Scientist: The target is a type II toxin-antitoxin system RelE/ParE family toxin from Bacillaceae.

Target sequence: MKVEWTETASNKLSEIKSELYSEQETAEYKVQLILEIEKTILQTGCLFPSRNYKNRNYVKVKPNIISYKYYPNKEIYLIVAFQHQRQNKRY

Starting minibinder: NEEEEEDEDAREGRRYYRLDEEAERMFEELASVLQELKRNKSLSSADRANITRLLGLLDRAKKRGSLASIYHANPDFFDFIRRFIREVKARIQ

Predicted complex (target, then binder):
Amino acid sequence: MKVEWTETASNKLSEIKSELYSEQETAEYKVQLILEIEKTILQTGCLFPSRNYKNRNYVKVKPNIISYKYYPNKEIYLIVAFQHQRQNKRY
Amino acid sequence: NEEEEEDEDAREGRRYYRLDEEAERMFEELASVLQELKRNKSLSSADRANITRLLGLLDRAKKRGSLASIYHANPDFFDFIRRFIREVKARIQ
Repeated sequence: MKVEWTETASNKLSEIKSELYSEQETAEYKVQLILEIEKTILQTGCLFPSRNYKNRNYVKVKPNIISYKYYPNKEIYLIVAFQHQRQNKRY
Repeated sequence: NEEEEEDEDAREGRRYYRLDEEAERMFEELASVLQELKRNKSLSSADRANITRLLGLLDRAKKRGSLASIYHANPDFFDFIRRFIREVKARIQ
């Protein structure tokens, strides 16, 4: 199993800005965040499906909520949305 | 026997990615340069600590199979390491 990202989700990750961290700390934080997100998705699988959308699963990696689809024929989880928890969202 | 129709999100993901082996090779080249710089006796303690931290991140990403995803989802990290390497080389000359 692999985890992949749409360009849309990747762009949301790239919008993360830090007022508290150096350029290096921000770049490393984003790597650590990706590693934690992908680990969490691989451990969770499809256990928490969205109630509002078919073929949509989610995990929380504070403070973010990550939505992804499962493609069994390709053996991937594809991240389609990346949101900060303070944003209102529909499940 | 039935083919699954690929949706727009799946096509976007496929077109966005480079080959996994190429992404891994690019990061391995950066790691090799960082290891060489780490052995340089003119390296400051701050740069040595930063190189060690970056090498640790790359090793963890490799062991989890996430290097291709990092390259595609956070390409600024790759560019940052390349810029960091140039800056360290300038400082130790």

All structures and binding outcomes here are computed rather than measured.

The first trial combines E6D and F77E. Binder Glu6 has no steady partner, while Phe77, in helix 5, rests against target Ala27 and Val31. How does the predicted affinity compare with the starting design's?

Colleague: It falls far short, and no reliable bound arrangement emerges. Putting a charge against a nonpolar patch is the likelier cause, though the two changes aren't separated.

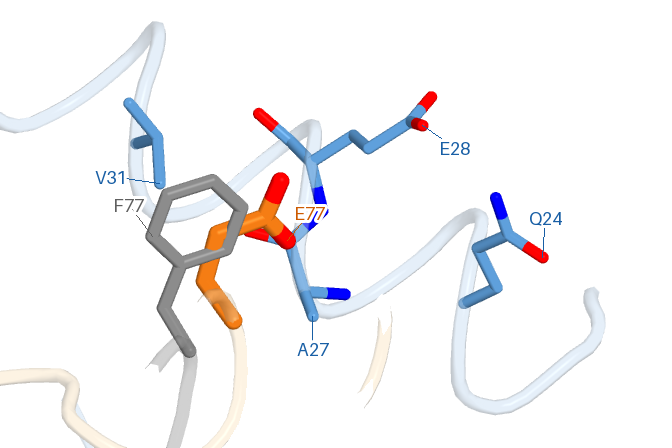
F77E near target Gln24, Ala27, Glu28 and Val31, with the old side chain gray, the new one orange and target residues blue. These views use one predicted model apiece and draw its polar contacts as dashes; the discussion ignores those that don't recur across predictions.

Scientist: Binder Arg83 forms a salt bridge with target Glu23. Would R83Y make a stronger or a weaker candidate?

Colleague: Neither; it is predicted to be about equivalent, so Arg83 stays. Tyrosine finds no lasting contact, which suggests the bridge contributes little.

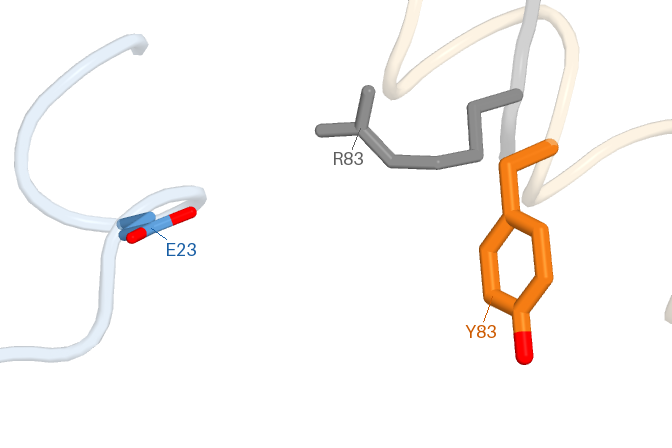
R83Y beside target Glu23.

Scientist: Binder Asp7 pairs with target Lys69 and hydrogen-bonds to Tyr71, while binder Ser66, in helix 4, hydrogen-bonds to target Glu38. Do D7Y and S66N together weaken or strengthen binding?

Colleague: They weaken predicted binding. The binder shifts, with its Tyr7 bonding to target Glu4 and lying against Tyr71, Lys74 and Ile76. Binder Asn66 bonds to the backbone of target Val3 and uses its own backbone to reach Glu38. These and other new contacts apparently don't make up for the original arrangement, but either change could be responsible.

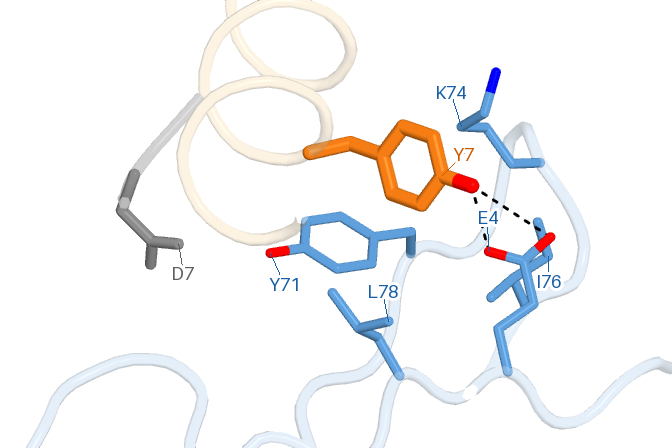
D7Y near target Glu4, Tyr71, Lys74 and Ile76, with the old binder laid onto the new pose.

Scientist: Next come E4Q and S66Y. Binder Glu4 only grazes target Tyr71, and Ser66 has its bond to target Glu38. Better, worse or a tie?

Colleague: Far worse, with no dependable complex predicted. A bulky ring may not fit where the small serine sits, although E4Q could also contribute.

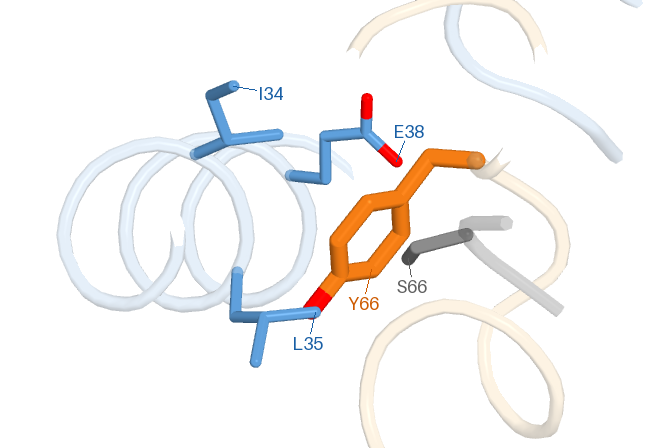
S66Y near target Ile34, Leu35 and Glu38, with the variant laid onto the earlier design's pose.

Scientist: E5A and D76E replace binder residues in helices 1 and 5, neither in steady contact with the target. How does this variant compare with the best design so far?

Colleague: It outperforms it in the predictions, and both changes carry forward. Binder Ala5 makes no steady contact, but Glu76 forms a salt bridge with target Lys30. Glutamate's extra methylene plausibly supplies the reach, though D76E isn't tried alone.

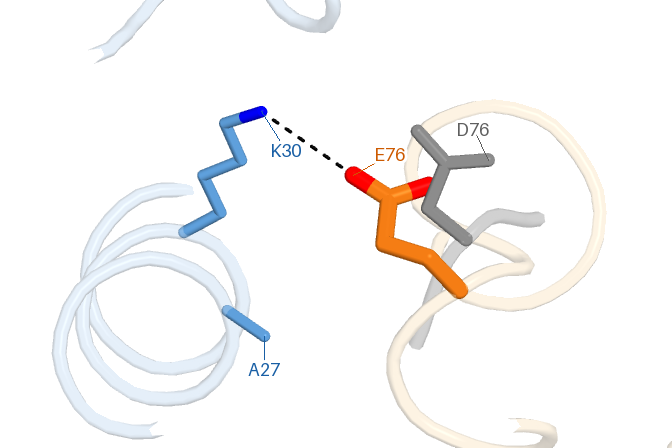
D76E beside target Ala27 and Lys30.

Scientist: In helix 2, binder Asp20 makes a salt bridge with target Lys2. Would D20Y be a stronger or a weaker candidate?

Colleague: Stronger, as modelled, so it is kept. Tyr20 lies against target Lys2 and Glu4 and hydrogen-bonds to Glu4, while binder His72 gains contacts with target Trp5. A ring that covers the strand's side chains and offers a hydroxyl seems to suit this spot better than a charge pair.

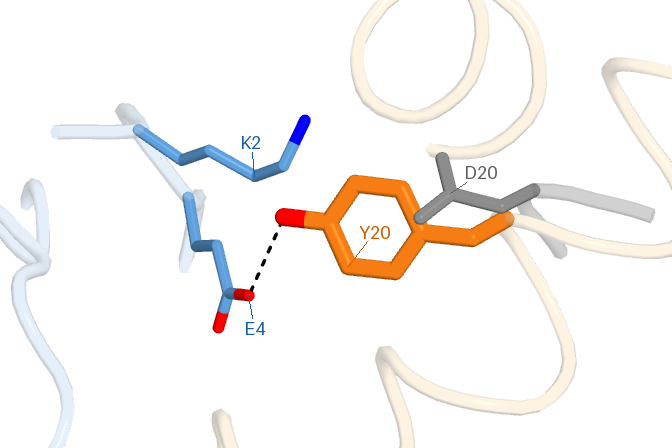
D20Y beside target Lys2 and Glu4.

Scientist: Now take D9Q, I70L and F80M. Binder Asp9 pairs with target Lys69 and touches Val80, binder Ile70 sits on target Val31 and Ile34, and binder Phe80 covers target Glu23, Gln24 and Ala27. Does binding weaken or strengthen?

Colleague: It is predicted to weaken. Gln9 meets target Tyr71, Lys74 and Ile76, Leu70 keeps the same partners, and Met80 retains only target Gln24. Losing the ring's coverage or Asp9's charge may matter, although binder Glu8 takes over the bridge to Lys69. No single change can be blamed.

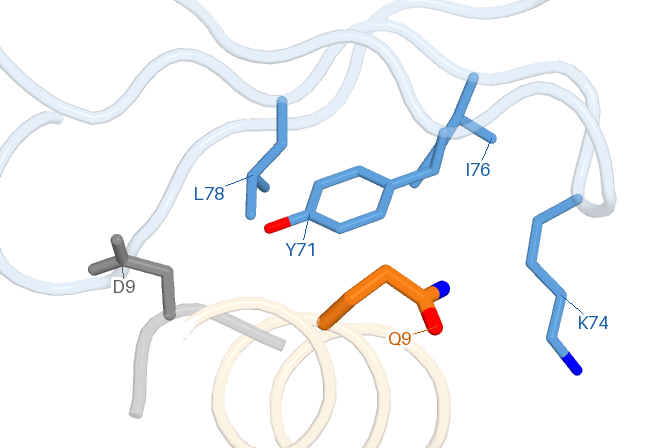
D9Q near target Tyr71, Lys74 and Ile76, with the old binder laid onto the new pose.

Scientist: Binder Gly13, in helix 2, just brushes target Glu4 and Leu78. Would you call G13S better, worse or a tie?

Colleague: A predicted tie, so glycine stays. Serine adds a hydrogen bond to target Glu4, which may only repay the cost of taking both groups away from water.

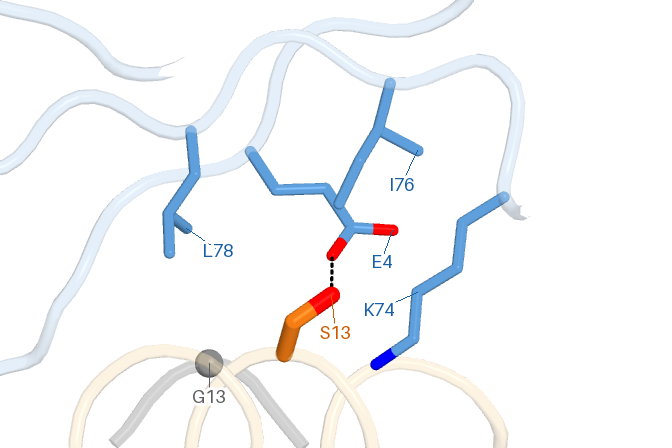
G13S near target Glu4, Lys74, Ile76 and Leu78.

Scientist: In the same helix, binder Tyr16 lies on target Glu4 and Trp5 and hydrogen-bonds to the Trp5 backbone. How does Y16L compare with the best design so far?

Colleague: Its predicted affinity falls far short. Leu16 touches only target Thr6, and binder Tyr20 loses its hold on target Glu4. Leucine has neither the flat ring nor the hydroxyl, which probably help seat this helix along the strand.

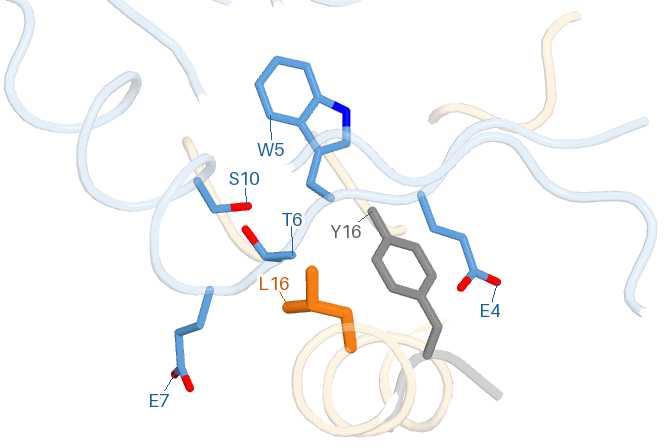
Y16L near target Glu4, Trp5, Thr6 and Glu7.

Scientist: Binder Ser69 hydrogen-bonds to target Glu38 and the Val3 backbone, and binder Phe77 now rests on target Glu28 and Val31. Would S69Y with F77G be stronger or weaker?

Colleague: Much weaker by prediction, with no convincing placement on the target. Tyrosine may crowd a tight polar site, while glycine removes the ring's packing and can loosen a helix. Either could be enough.

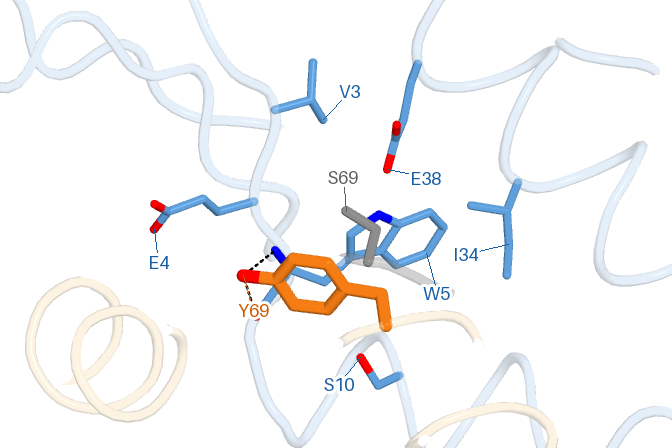
S69Y near target Val3, Trp5, Ile34 and Glu38.

Scientist: Binder Arg64, in helix 3, leans on target Leu35 but sits near the like charge of Lys39. Does R64V weaken or strengthen binding?

Colleague: It weakens predicted binding greatly. Valine still touches Leu35 and removes the apparent repulsion, so the contacts don't explain the loss. Neighboring like charges aren't necessarily a flaw worth removing.

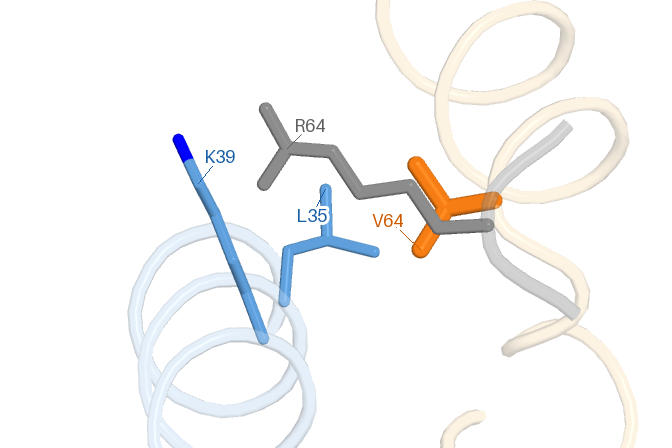
R64V beside target Leu35 and Lys39.

Scientist: Consider A61W, H72Y and F80H. Binder Ala61 grazes target Leu35. Binder His72 nestles against target Trp5 and Ser10, bonding to Ser10 and the Trp5 backbone, and binder Phe80 covers target Glu23, Gln24 and Ala27. Better, worse or a tie?

Colleague: Far worse, as computed. The binder shifts, and Trp61 lands on target Ala27, Glu28 and Val31. Tyr72 and His80 hardly reach the target, and binder Tyr16 and Tyr20 lose strand contacts. The large tryptophan may push the binder out of place, but its effect isn't isolated.

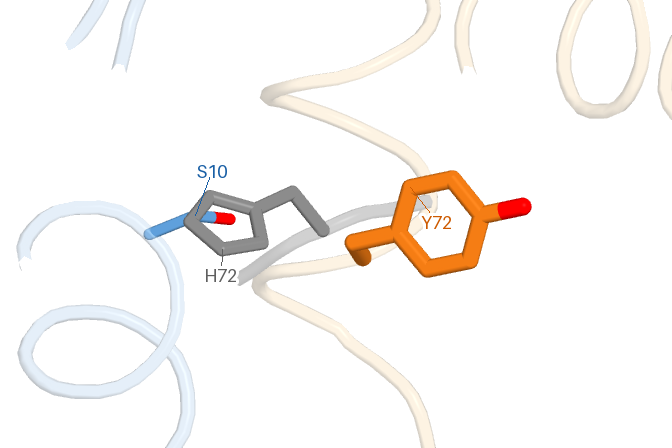
H72Y near target Ser10, with the old binder laid onto the new pose.

Scientist: Binder Arg60, in helix 3, rests on target Leu35. How does R60L measure up against the best design so far?

Colleague: It matches it closely in predicted affinity and isn't kept. Leucine preserves the Leu35 contact, while binder Leu57 and Phe80 lose some packing. The charge at position 60 appears dispensable.

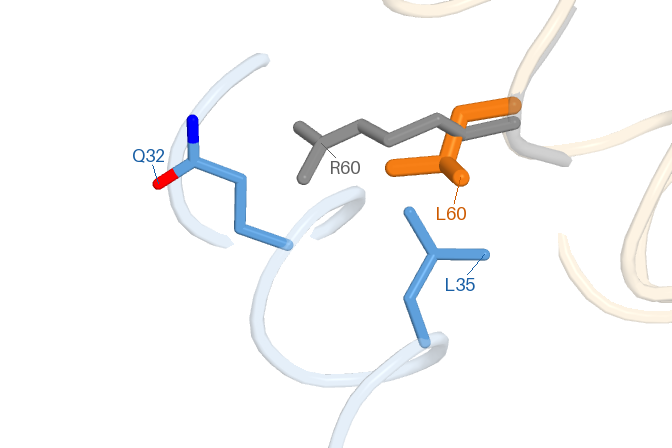
R60L beside target Gln32 and Leu35.

Scientist: Y16A replaces the binder tyrosine on target Glu4 and Trp5, and L54M replaces a leucine that skims target Glu28. Is the pair a stronger or a weaker candidate?

Colleague: Weaker, the prediction suggests. Ala16 scarcely reaches Trp5, Met54 only brushes target Gln24 and Glu28, and binder Tyr20 again loses Glu4. The resemblance to Y16L points to the missing tyrosine as the likely cause.

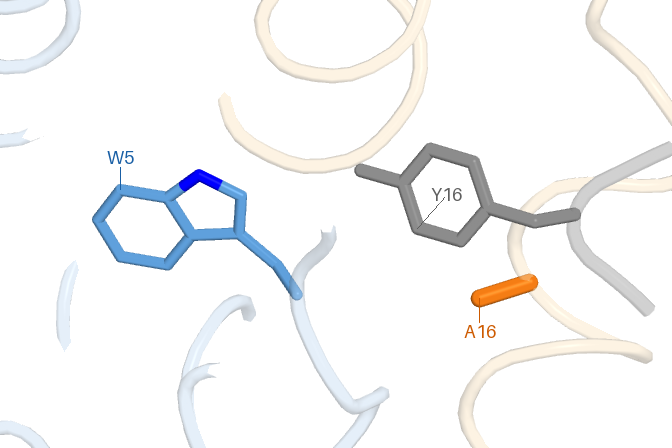
Y16A near target Trp5, with the old binder laid onto the new pose.

Scientist: What about E12N, A61S and H72K? Binder Glu12, in a loop, touches target Thr6 and bonds to the Glu7 backbone. Binder Ala61 grazes target Leu35, and His72 holds target Trp5 and Ser10. Do they weaken or strengthen binding?

Colleague: They strengthen predicted binding, and all three carry forward. Lys72 keeps the bond to the Trp5 backbone, lies along target Glu7 and Ser10, and adds a salt bridge with Glu7. Asn12 has no steady contact, and Ser61 makes only glancing ones. The new charge pair is a plausible reason, but the credit belongs to the set.

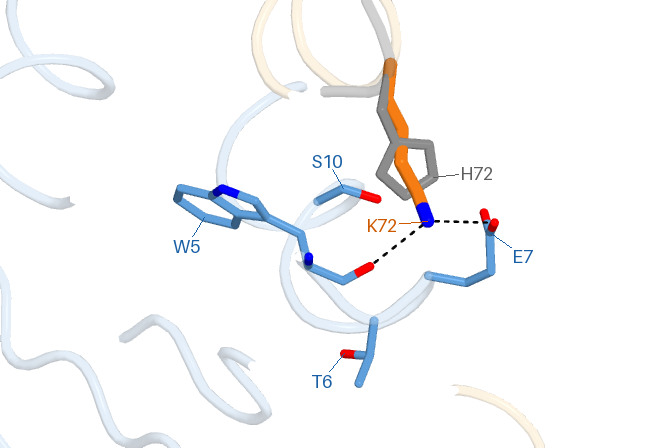
H72K near target Trp5, Thr6, Glu7 and Ser10.

Scientist: S66D alone replaces the binder serine that hydrogen-bonds to target Glu38. Is that better, worse or a tie?

Colleague: Far worse, and the prediction settles on no trustworthy complex. Aspartate swaps a hydrogen-bond donor for a negative charge beside a glutamate. Since the asparagine and tyrosine variants also lose, albeit alongside other changes, this site probably needs a donor that is small.

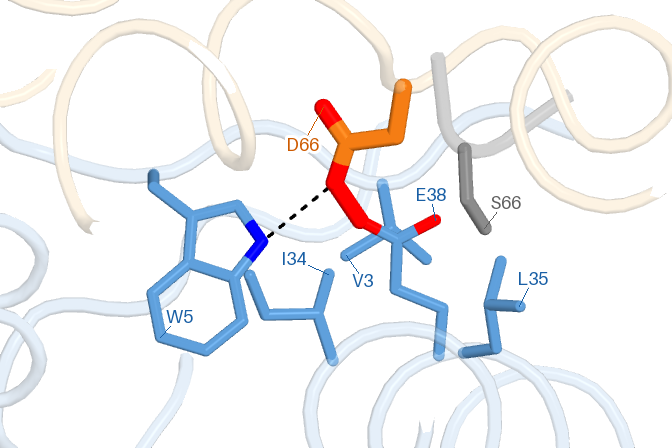
S66D near target Val3, Ile34, Leu35 and Glu38.

Scientist: Binder Glu6 now forms salt bridges with target Arg56 and Lys69. Binder Phe77 covers target Glu28 and Val31, and Phe80 covers target Glu23, Gln24 and Ala27. How do E6Q, F77K and F80W together compare with the best design so far?

Colleague: They fall far short in the predictions, leaving the binder's position uncertain. Glutamine gives up the charge pairing, lysine brings charge to Val31, and tryptophan adds bulk, so any could hurt. Every variant replacing Phe77 fares badly, though always with other changes present.

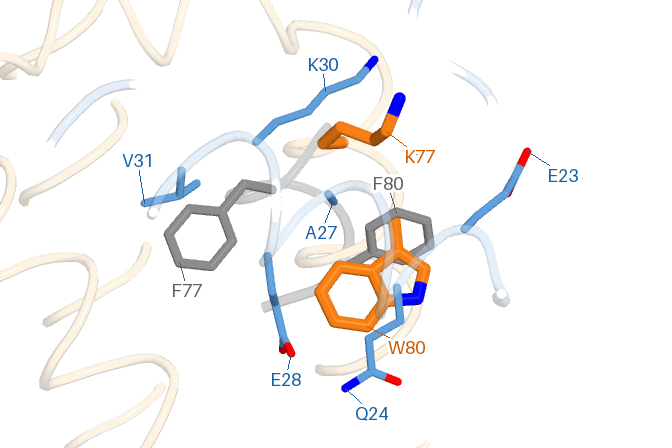
F80W and F77K near target Glu23, Gln24, Ala27, Glu28 and Val31.

Scientist: Binder Ala73, in helix 4, touches target Ser10. Would A73V be stronger or weaker?

Colleague: Neither; it is modelled as about equivalent, so alanine stays. Valine reaches target Trp5, Ser10, Leu13 and Ile34, while binder Lys72 loses its packing against Ser10. The gains and losses may cancel.

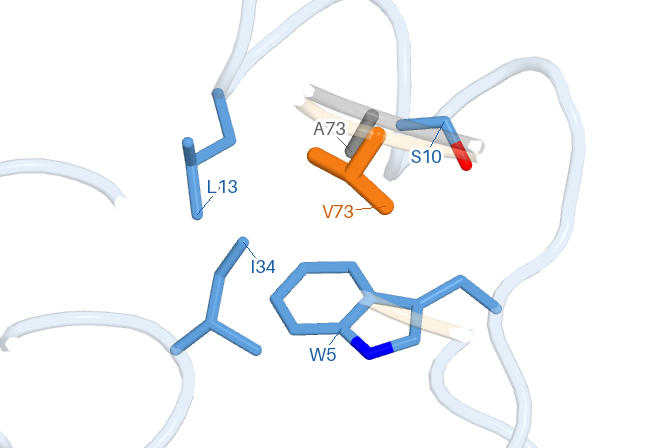
A73V among target Trp5, Ser10, Leu13 and Ile34.

Scientist: Which design is best overall?

Colleague: The one carrying E5A, E12N, D20Y, A61S, H72K and D76E. It is predicted to bind far better than the starting design, and its interface is modelled with confidence.

Final sequence: NEEEAEDEDARNGRRYYRLYEEAERMFEELASVLQELKRNKSLSSADRANITRLLGLLDRSKKRGSLASIYKANPEFFDFIRRFIREVKARIQ

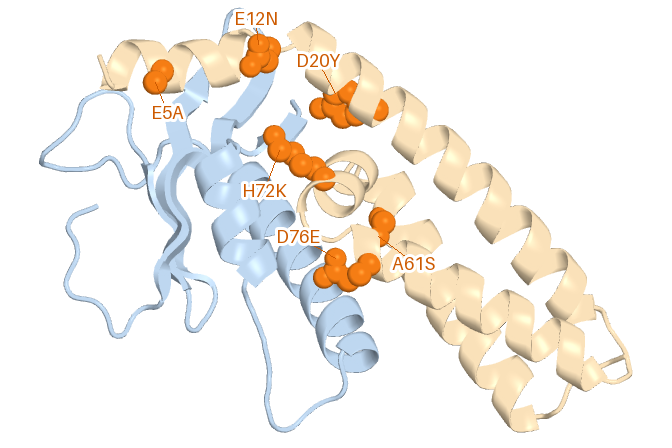
The whole final complex, with the target pale blue, the binder pale orange and side chains that differ from the start as orange spheres.

Scientist: What does this target want from a binder?

Colleague: Along the target strand from Lys2 to Trp5, the predictions favor tyrosines at binder positions 16 and 20, each combining packing with a hydrogen bond. At target Glu38, they favor small donors: binder Ser66 and, less directly supported, Ser69.

On the target helix bearing Ala27, Val31 and Ile34, they favor nonpolar cover from binder Ile70, Phe77 and Phe80. Around it, they favor long, complementary charges, with binder Lys72 facing target Glu7 and binder Glu76 facing target Lys30. The evidence for both groups comes from combined changes.

The predictions also favor keeping binder Arg64, for reasons the contacts don't reveal, whereas positions 13, 60, 73 and 83 tolerate the replacements tried without gain. They argue against removing Tyr16 or putting a negative charge at 66, and probably against bulk at 61, 66 or 69 and charge or glycine at 77.